Engineer: The target is a YjbQ family protein from Emiliania huxleyi.

Its sequence: ITLVDLMPHIRRVLAASGLRDGSVNIISRHTTTAITINEWESRLARDLKSWLLQLAPPDDRSAALEAWRAQEPINAHSHLACMLLGSSECVPCVGGELVLGQWQSVMLVDLDGPRARTVGIQCLG

The starting minibinder: GITIRPEKKPGGLVYLHIRMPKGVPSSVAYMYAYLLANAESEEERKEIERIFEQLKEKYAKENAQQ

Structure prediction before any mutation:
């Protein structure tokens, strides 16, 4: 599980857009990636990863081996974590600034990487 | 490391194309460890290992297309 701080990239996109007042929508374009807003802090990141890894992997050996032989390893837990965290966030923009608290960062959570990933950022106003 | 390439789109949209370091997905690594730990014969273990090599090549090719 990999976390990516999107804030520098969101701010760069916002600045280039010239948007003053409106909203910024952020979406991960995959079923095993999530967008969330919380503190960007290394201890919290470790706790999040540890907590998400407790979502049950398969405990049925027969089903697991069948999926392995089909080259389709079970990743239902990554999809469930994505549903729990959410795929998108919408952040208000006022006076050219994102309406976020001091400790809030928008981040990507890659629940089944490494893989190529796409995040959409849309400035509306 | 992680690389991020922006692509400007119509409608005020920008895509961030995020390239991760090479490797297998975490689901693949976890399943491999689980199946090896629960293998019921040497023949089954060899099969699990062979399929893992095939999966590594699959994801190596996928990552190279980025």
């Amino acid at each position: 599980i990999t976390l990516v701080d999107l804030m520098p990239h969101i701010r760069r996109v916002l600045a280039a857009s010239g948007l003053r007042d409106g909203s910024v929508n952020i979406i991960s374009r995959h079923t095993t990636t999530a967008i969330t807003i919380n503190e960007w802090e290394s201890r919290l990141a470790r706790d999040l990863k540890s907590w998400l890894l407790q979502l049950a992997p398969p405990d049925d050996r027969s089903a697991a081996l069948e999926a392995w032989r089909a080259q389709e390893p079970i990743n239902a837990h990554s999809h469930l974590a994505c549903m729990l965290l959410g795929s998108s966030e919408c952040v208000p923009c006022v006076g050219g600034e994102l309406v976020l608290g001091q400790w809030q960062s928008v981040m990507l959570v890659d629940l089944d990487g490494p893989r190529a990933r796409t995040v959409g950022i849309q400035c509306l106003g | 490391g992680i690389t991020i390439r922006p692509e400007k789109k119509p409608g005020g949209l920008v895509y961030l194309h995020i390239r991760m370091p090479k490797g297998v997905p975490s689901s693949v690594a976890y399943m491999y460890a689980y199946l090896l730990a629960n293998a019921e014969s040497e023949e089954e273990r060899k099969e699990i290992e062979r399929i893992f090599e095939q999966l590594k090549e699959k994801y190596a090719k996928e990552n190279a297309q980025q």

Where do they meet?

Analyst: The binder's second strand pairs with the target strand from Arg117 to Cys123, while its two helices surround target Trp68 and reach the loop at Asp112. All structures and binding outcomes here are computed, not measured.

Engineer: Taking that as the parent sequence, what does Y15P+L35F+L55V do?

Analyst: Predicted affinity decreases. Binder Tyr15 lies against target Arg29, Thr118 and Gly120; proline gives up that packing and may distort the strand. In the helices, binder Phe35 keeps target Trp68, but Val55 hardly reaches it.

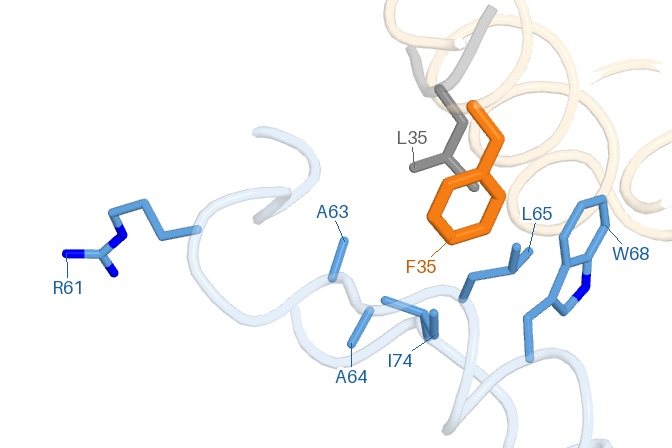
L35F beside target Ala64, Leu65 and Trp68, with the old side chain gray, the new orange and target residues blue. In every panel, a dashed line is a polar contact in that particular model; some don't hold up in repeat predictions, and the text doesn't count them.

Engineer: What about Y34F+F52Y?

Analyst: Predicted binding is improved, and this becomes the parent sequence. On the binder's first helix, Phe34 trades target Arg61 for Asp60 and keeps Ala64. On the second, Tyr52 adds a hydroxyl and still meets target Trp68. These contacts don't clearly explain the gain.

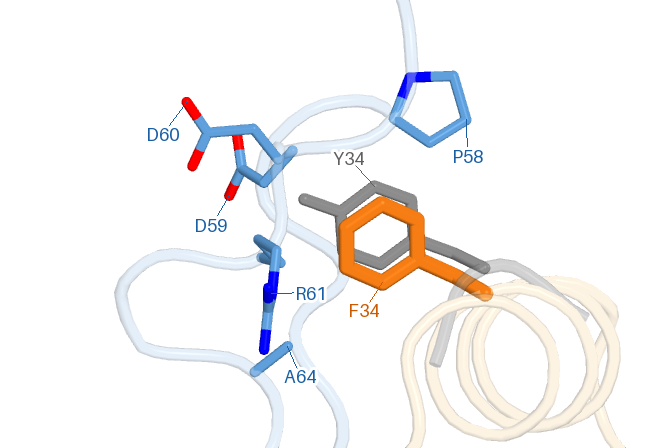
Y34F near target Asp60, Arg61 and Ala64.

Engineer: And L35I+E44Q+Y52L?

Analyst: This variant is predicted to bind more weakly. Binder Ile35 keeps target Trp68 but loses Ala64 and Leu65, while binder Gln44 and Leu52 make no lasting contact. The helices probably cover this hydrophobic patch less well.

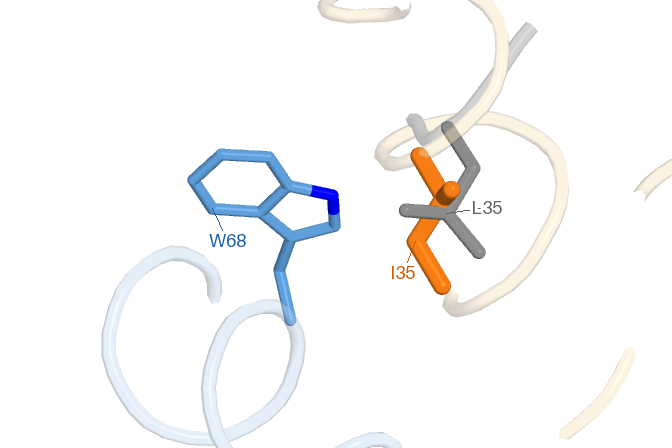
L35I beside target Trp68, with the parent overlaid on the new pose.

Engineer: How does V14T+F34Y+E47D fare?

Analyst: It is computed to be unfavorable. The shorter binder Asp47 keeps the salt bridge to target Arg69 but loses the packing, and binder Thr14 puts a polar group by target Val13. Either could outweigh the salt bridge binder Glu40 gains with target Arg61.

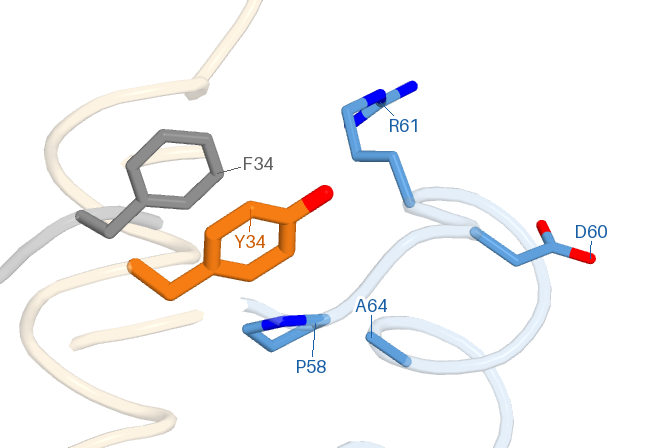
F34Y near target Pro58, Arg61 and Ala64, with the parent overlaid.

Engineer: What happens with L16H+P21K+E44D?

Analyst: Predicted binding is essentially unchanged, so the parent sequence stays. Binder His16 preserves leucine's strand pairing and its packing against target His9 and Ile121. Binder loop position 21 remains peripheral, and Asp44 lets go of target Leu65.

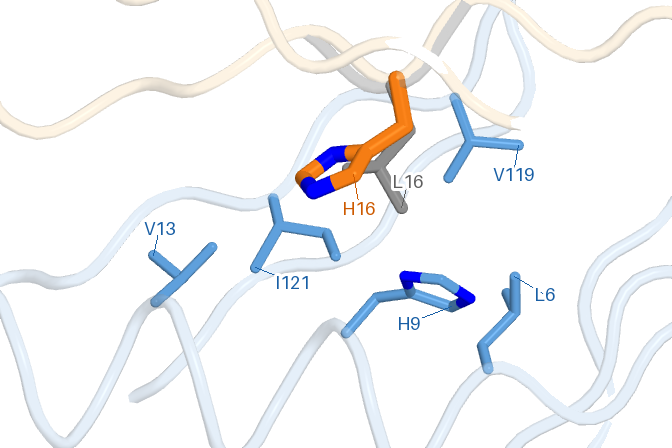
L16H among target His9, Val119 and Ile121.

Engineer: And with L13F+P21D+G23A?

Analyst: Predicted affinity decreases. On the binder strand, Phe13 adds contact with target Ile121, while binder loop residues Asp21 and Ala23 offer little. Binder Ser26 loses a backbone hydrogen bond to target Asp112, perhaps because the loop shifts.

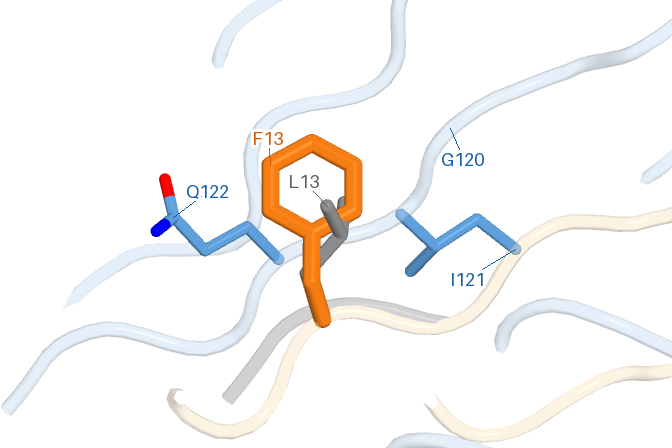
L13F beside target Gly120, Ile121 and Gln122.

Engineer: What does G12N+K22D+V28T do?

Analyst: Predicted affinity increases, making this the parent sequence. Binder Asn12 keeps the backbone bond to target Cys123, binder Asp22 stays peripheral, and Thr28 retains target Trp68 but not Pro73. A new hydrogen bond from binder Gln66 to the backbone of target Arg117 may contribute.

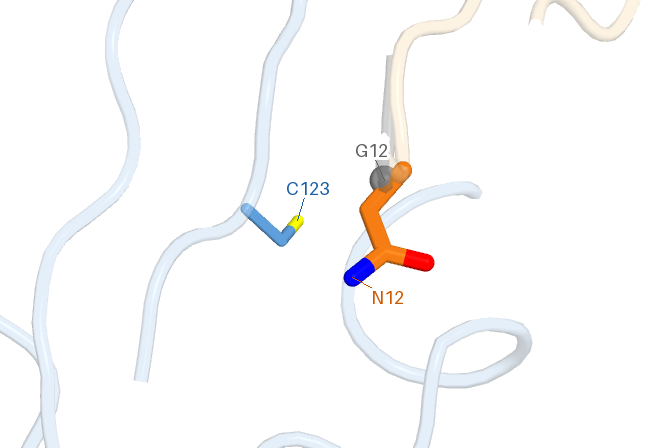
G12N beside target Cys123.

Engineer: How about F34Y+Y52F?

Analyst: Reverting this pair is predicted to be harmful. Binder Tyr34 only grazes the target where phenylalanine rests on its Asp60 and Ala64, while binder Phe52 still meets target Trp68. That supports the Phe34 and Tyr52 pair without separating their effects.

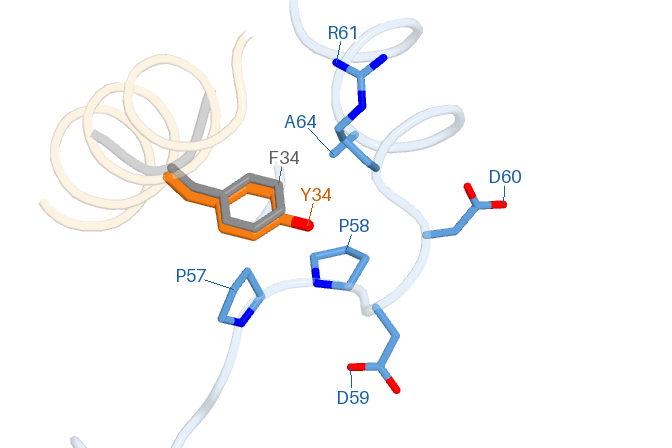
F34Y near target Asp60, Arg61 and Ala64.

Engineer: And V14I+V24D+Y59F?

Analyst: Predicted binding is greatly reduced. Binder Ile14 keeps valine's contacts, but Phe59, on the second helix, leaves target Arg115 for Pro73. Binder Asp24 brings charge into a loop whose Pro25 loses target Asp112 and Arg115, suggesting a disturbed fit.

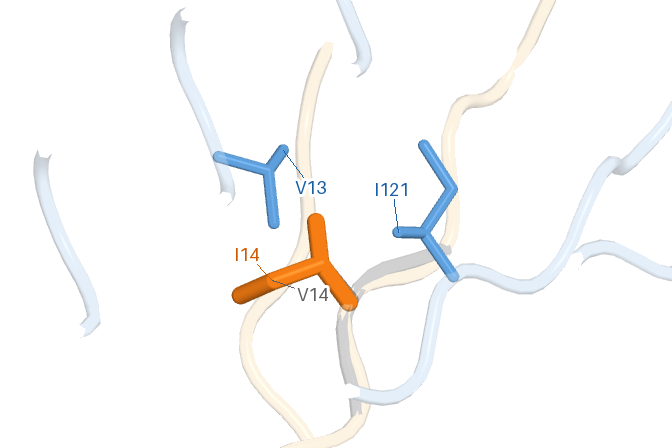
V14I beside target Val13 and Ile121.

Engineer: What comes of S27F+E62Q?

Analyst: The pair is computed to be unfavorable. Binder Ser27, early in the first helix, hydrogen-bonds to target Asp112; bulky phenylalanine instead packs around target His77. Neutral Gln62 on the binder's second helix also forfeits the salt bridge to target Arg115.

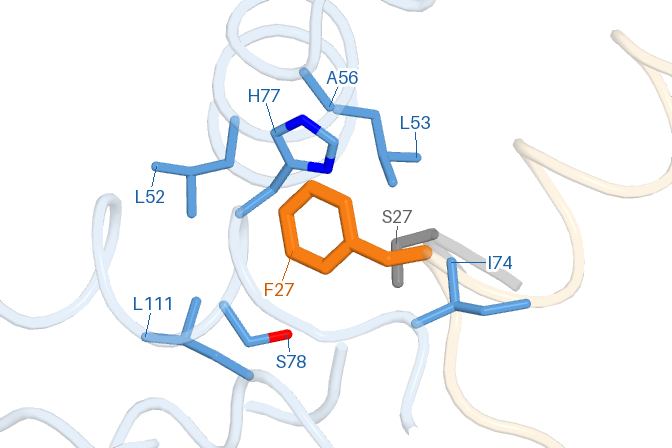
S27F near target Leu53, Ala56, His77 and Ser78, with the parent overlaid.

Engineer: What about I18R+E47D+Q54S?

Analyst: Predicted affinity decreases sharply. On the binder strand, Arg18 gains a salt bridge to target Asp110, but binder Met20 loses its contact there. On the second helix, shortening costs packing against target Arg69 and a hydrogen bond to Gln71, which plausibly adds to the penalty.

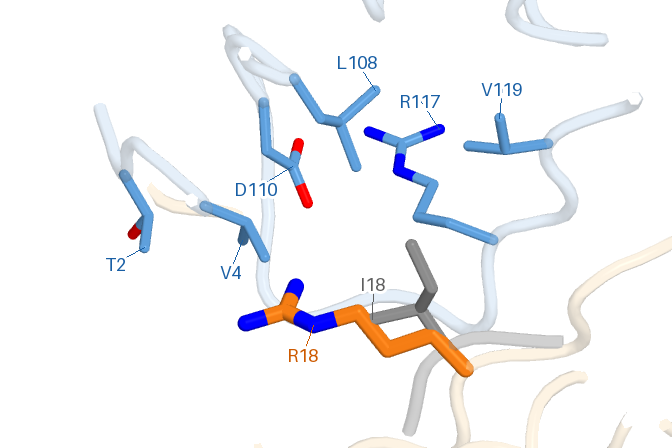
I18R among target Asp110, Arg117 and Val119.

Engineer: And I4T+S27N+I48W?

Analyst: This variant is predicted to bind much more weakly. Binder Thr4 still meets target His9. Binder Asn27 reaches target His77 and Ser78, and binder Trp48 reaches target Arg69, but their backbone bonds to target Asp112 and Trp68, respectively, disappear. The larger side chains may displace the binder.

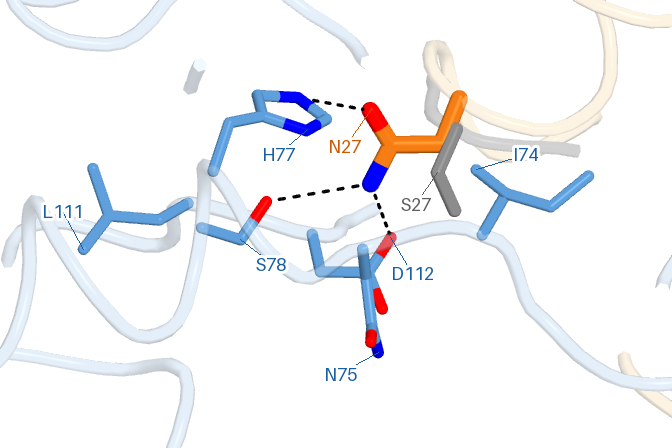
S27N near target His77, Ser78 and Asp112.

Engineer: How does G23I+T28L+K58Q fare?

Analyst: It is predicted to be very harmful. Binder helix positions 28 and 58 keep similar contacts, and loop residue Ile23 settles against target Pro114. However, binder Pro25 and Ser26 lose contacts with target Asp112, so the loop may need glycine's flexibility.

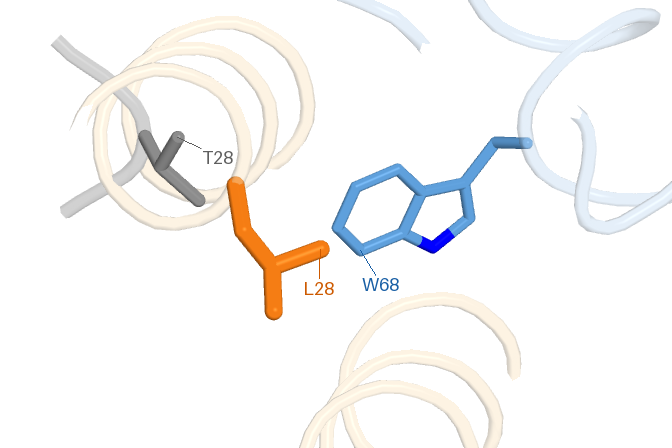
T28L beside target Trp68, with the parent overlaid.

Engineer: What does L13M+H17S+E62D do?

Analyst: Predicted binding is reduced. Binder Met13 adds packing on target Ile121, but along the same strand, binder Ser17 lacks histidine's hydrogen bond to target Thr118. Binder Asp62 keeps its charge yet seems too short to reach target Arg115.

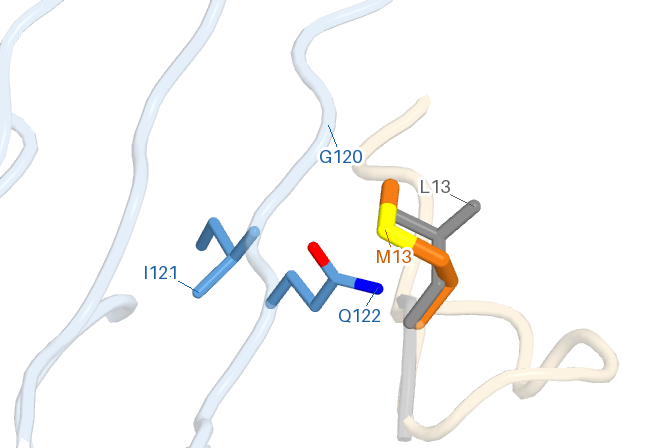
L13M beside target Gly120, Ile121 and Gln122.

Engineer: And V14E+F34V+E62D?

Analyst: The combination is computed to be unfavorable. Binder Glu14 gains a salt bridge to target Arg12, but binder Asp62 again loses the one to target Arg115. Without a ring, binder Val34 also falls away from target Asp60 and Ala64.

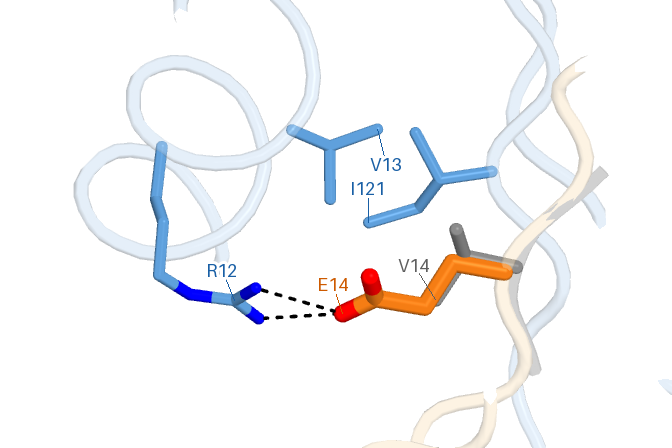
V14E near target Arg12, Val13 and Ile121.

Engineer: What happens with N12M+L13A+V14F?

Analyst: Predicted affinity decreases steeply. Backbone pairing persists and binder Met12 adds packing on target Ser17, but binder Ala13 loses target Gly120. Hydrogen bonds to target Thr118 and Asp112 also go, so the added bulk at binder positions 12 and 14 may shift the fit.

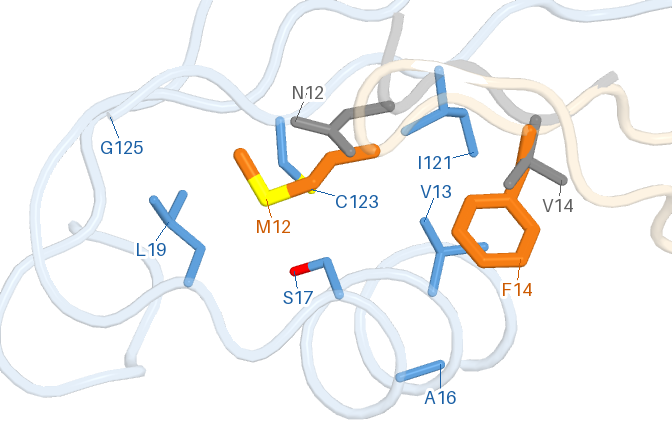
N12M+V14F near target Val13, Ser17, Ile121 and Cys123.

Engineer: How about M20Q+A33P+N63Q?

Analyst: This variant is predicted to bind more tightly and becomes the parent sequence. In the binder loop, Gln20 replaces methionine's packing on target Asp110 with a hydrogen bond, plausibly a better match for a carboxylate. The longer binder Gln63 reaches target Arg115 and Ala116. Binder Pro33, in the first helix, has no stable target contact, and its share is unknown.

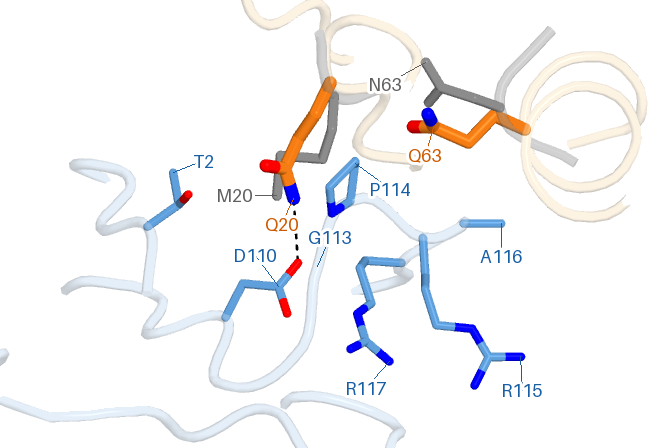
M20Q+N63Q near target Asp110, Pro114, Arg115 and Ala116.

Engineer: And Y59A+E62K?

Analyst: Predicted binding is strongly reduced. Binder Ala59 removes the ring lying against target Arg115, and binder Lys62 replaces a salt bridge to that arginine with a nearby positive charge that probably repels it.

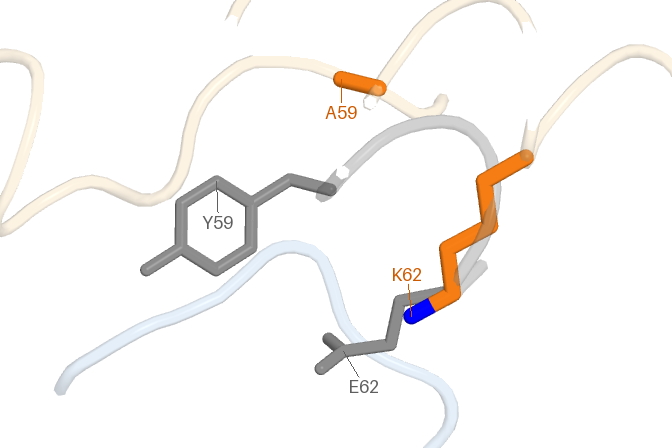
Y59A+E62K, with the parent overlaid on the new pose.

Engineer: Which design is best overall?

Analyst: The one carrying G12N+M20Q+K22D+V28T+A33P+Y34F+F52Y+N63Q. Its predicted binding is far better than the starting design's, and its interface is modeled with confidence.

Its sequence: GITIRPEKKPGNLVYLHIRQPDGVPSSTAYMYPFLLANAESEEERKEIERIYEQLKEKYAKEQAQQ

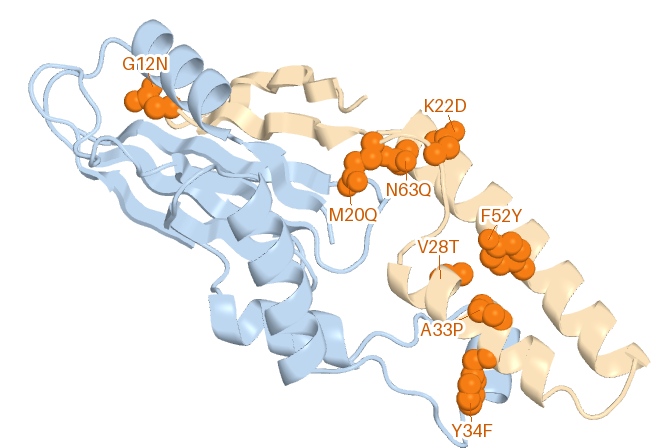
The final complex, with the target pale blue, the binder pale orange and side chains that differ from the start as orange spheres.

Engineer: What does this target want from a binder?

Analyst: The mutations come in groups, so preferences at single positions are inferences. The predictions favor backbone pairing through binder positions 12, 14, 16 and 18, with Tyr15 packing and His17 hydrogen-bonding alongside. They favor hydrophobic cover for target Trp68 from binder Met31, Leu35, Ile48 and Tyr52, with Phe34 nearby.

Around that core, they favor polar groups of suitable length: binder Gln20 for target Asp110, small serines at 26 and 27 for target Asp112, and glutamates at 47 and 62 for target Arg69 and Arg115, the latter also flanked by binder Tyr59.

They disfavor variants with proline in the pairing strand, bulk at binder positions 23 or 27, shortened acids at 47 or 62, or positive charge facing target Arg115. A new salt bridge does not appear to compensate when established contacts are lost.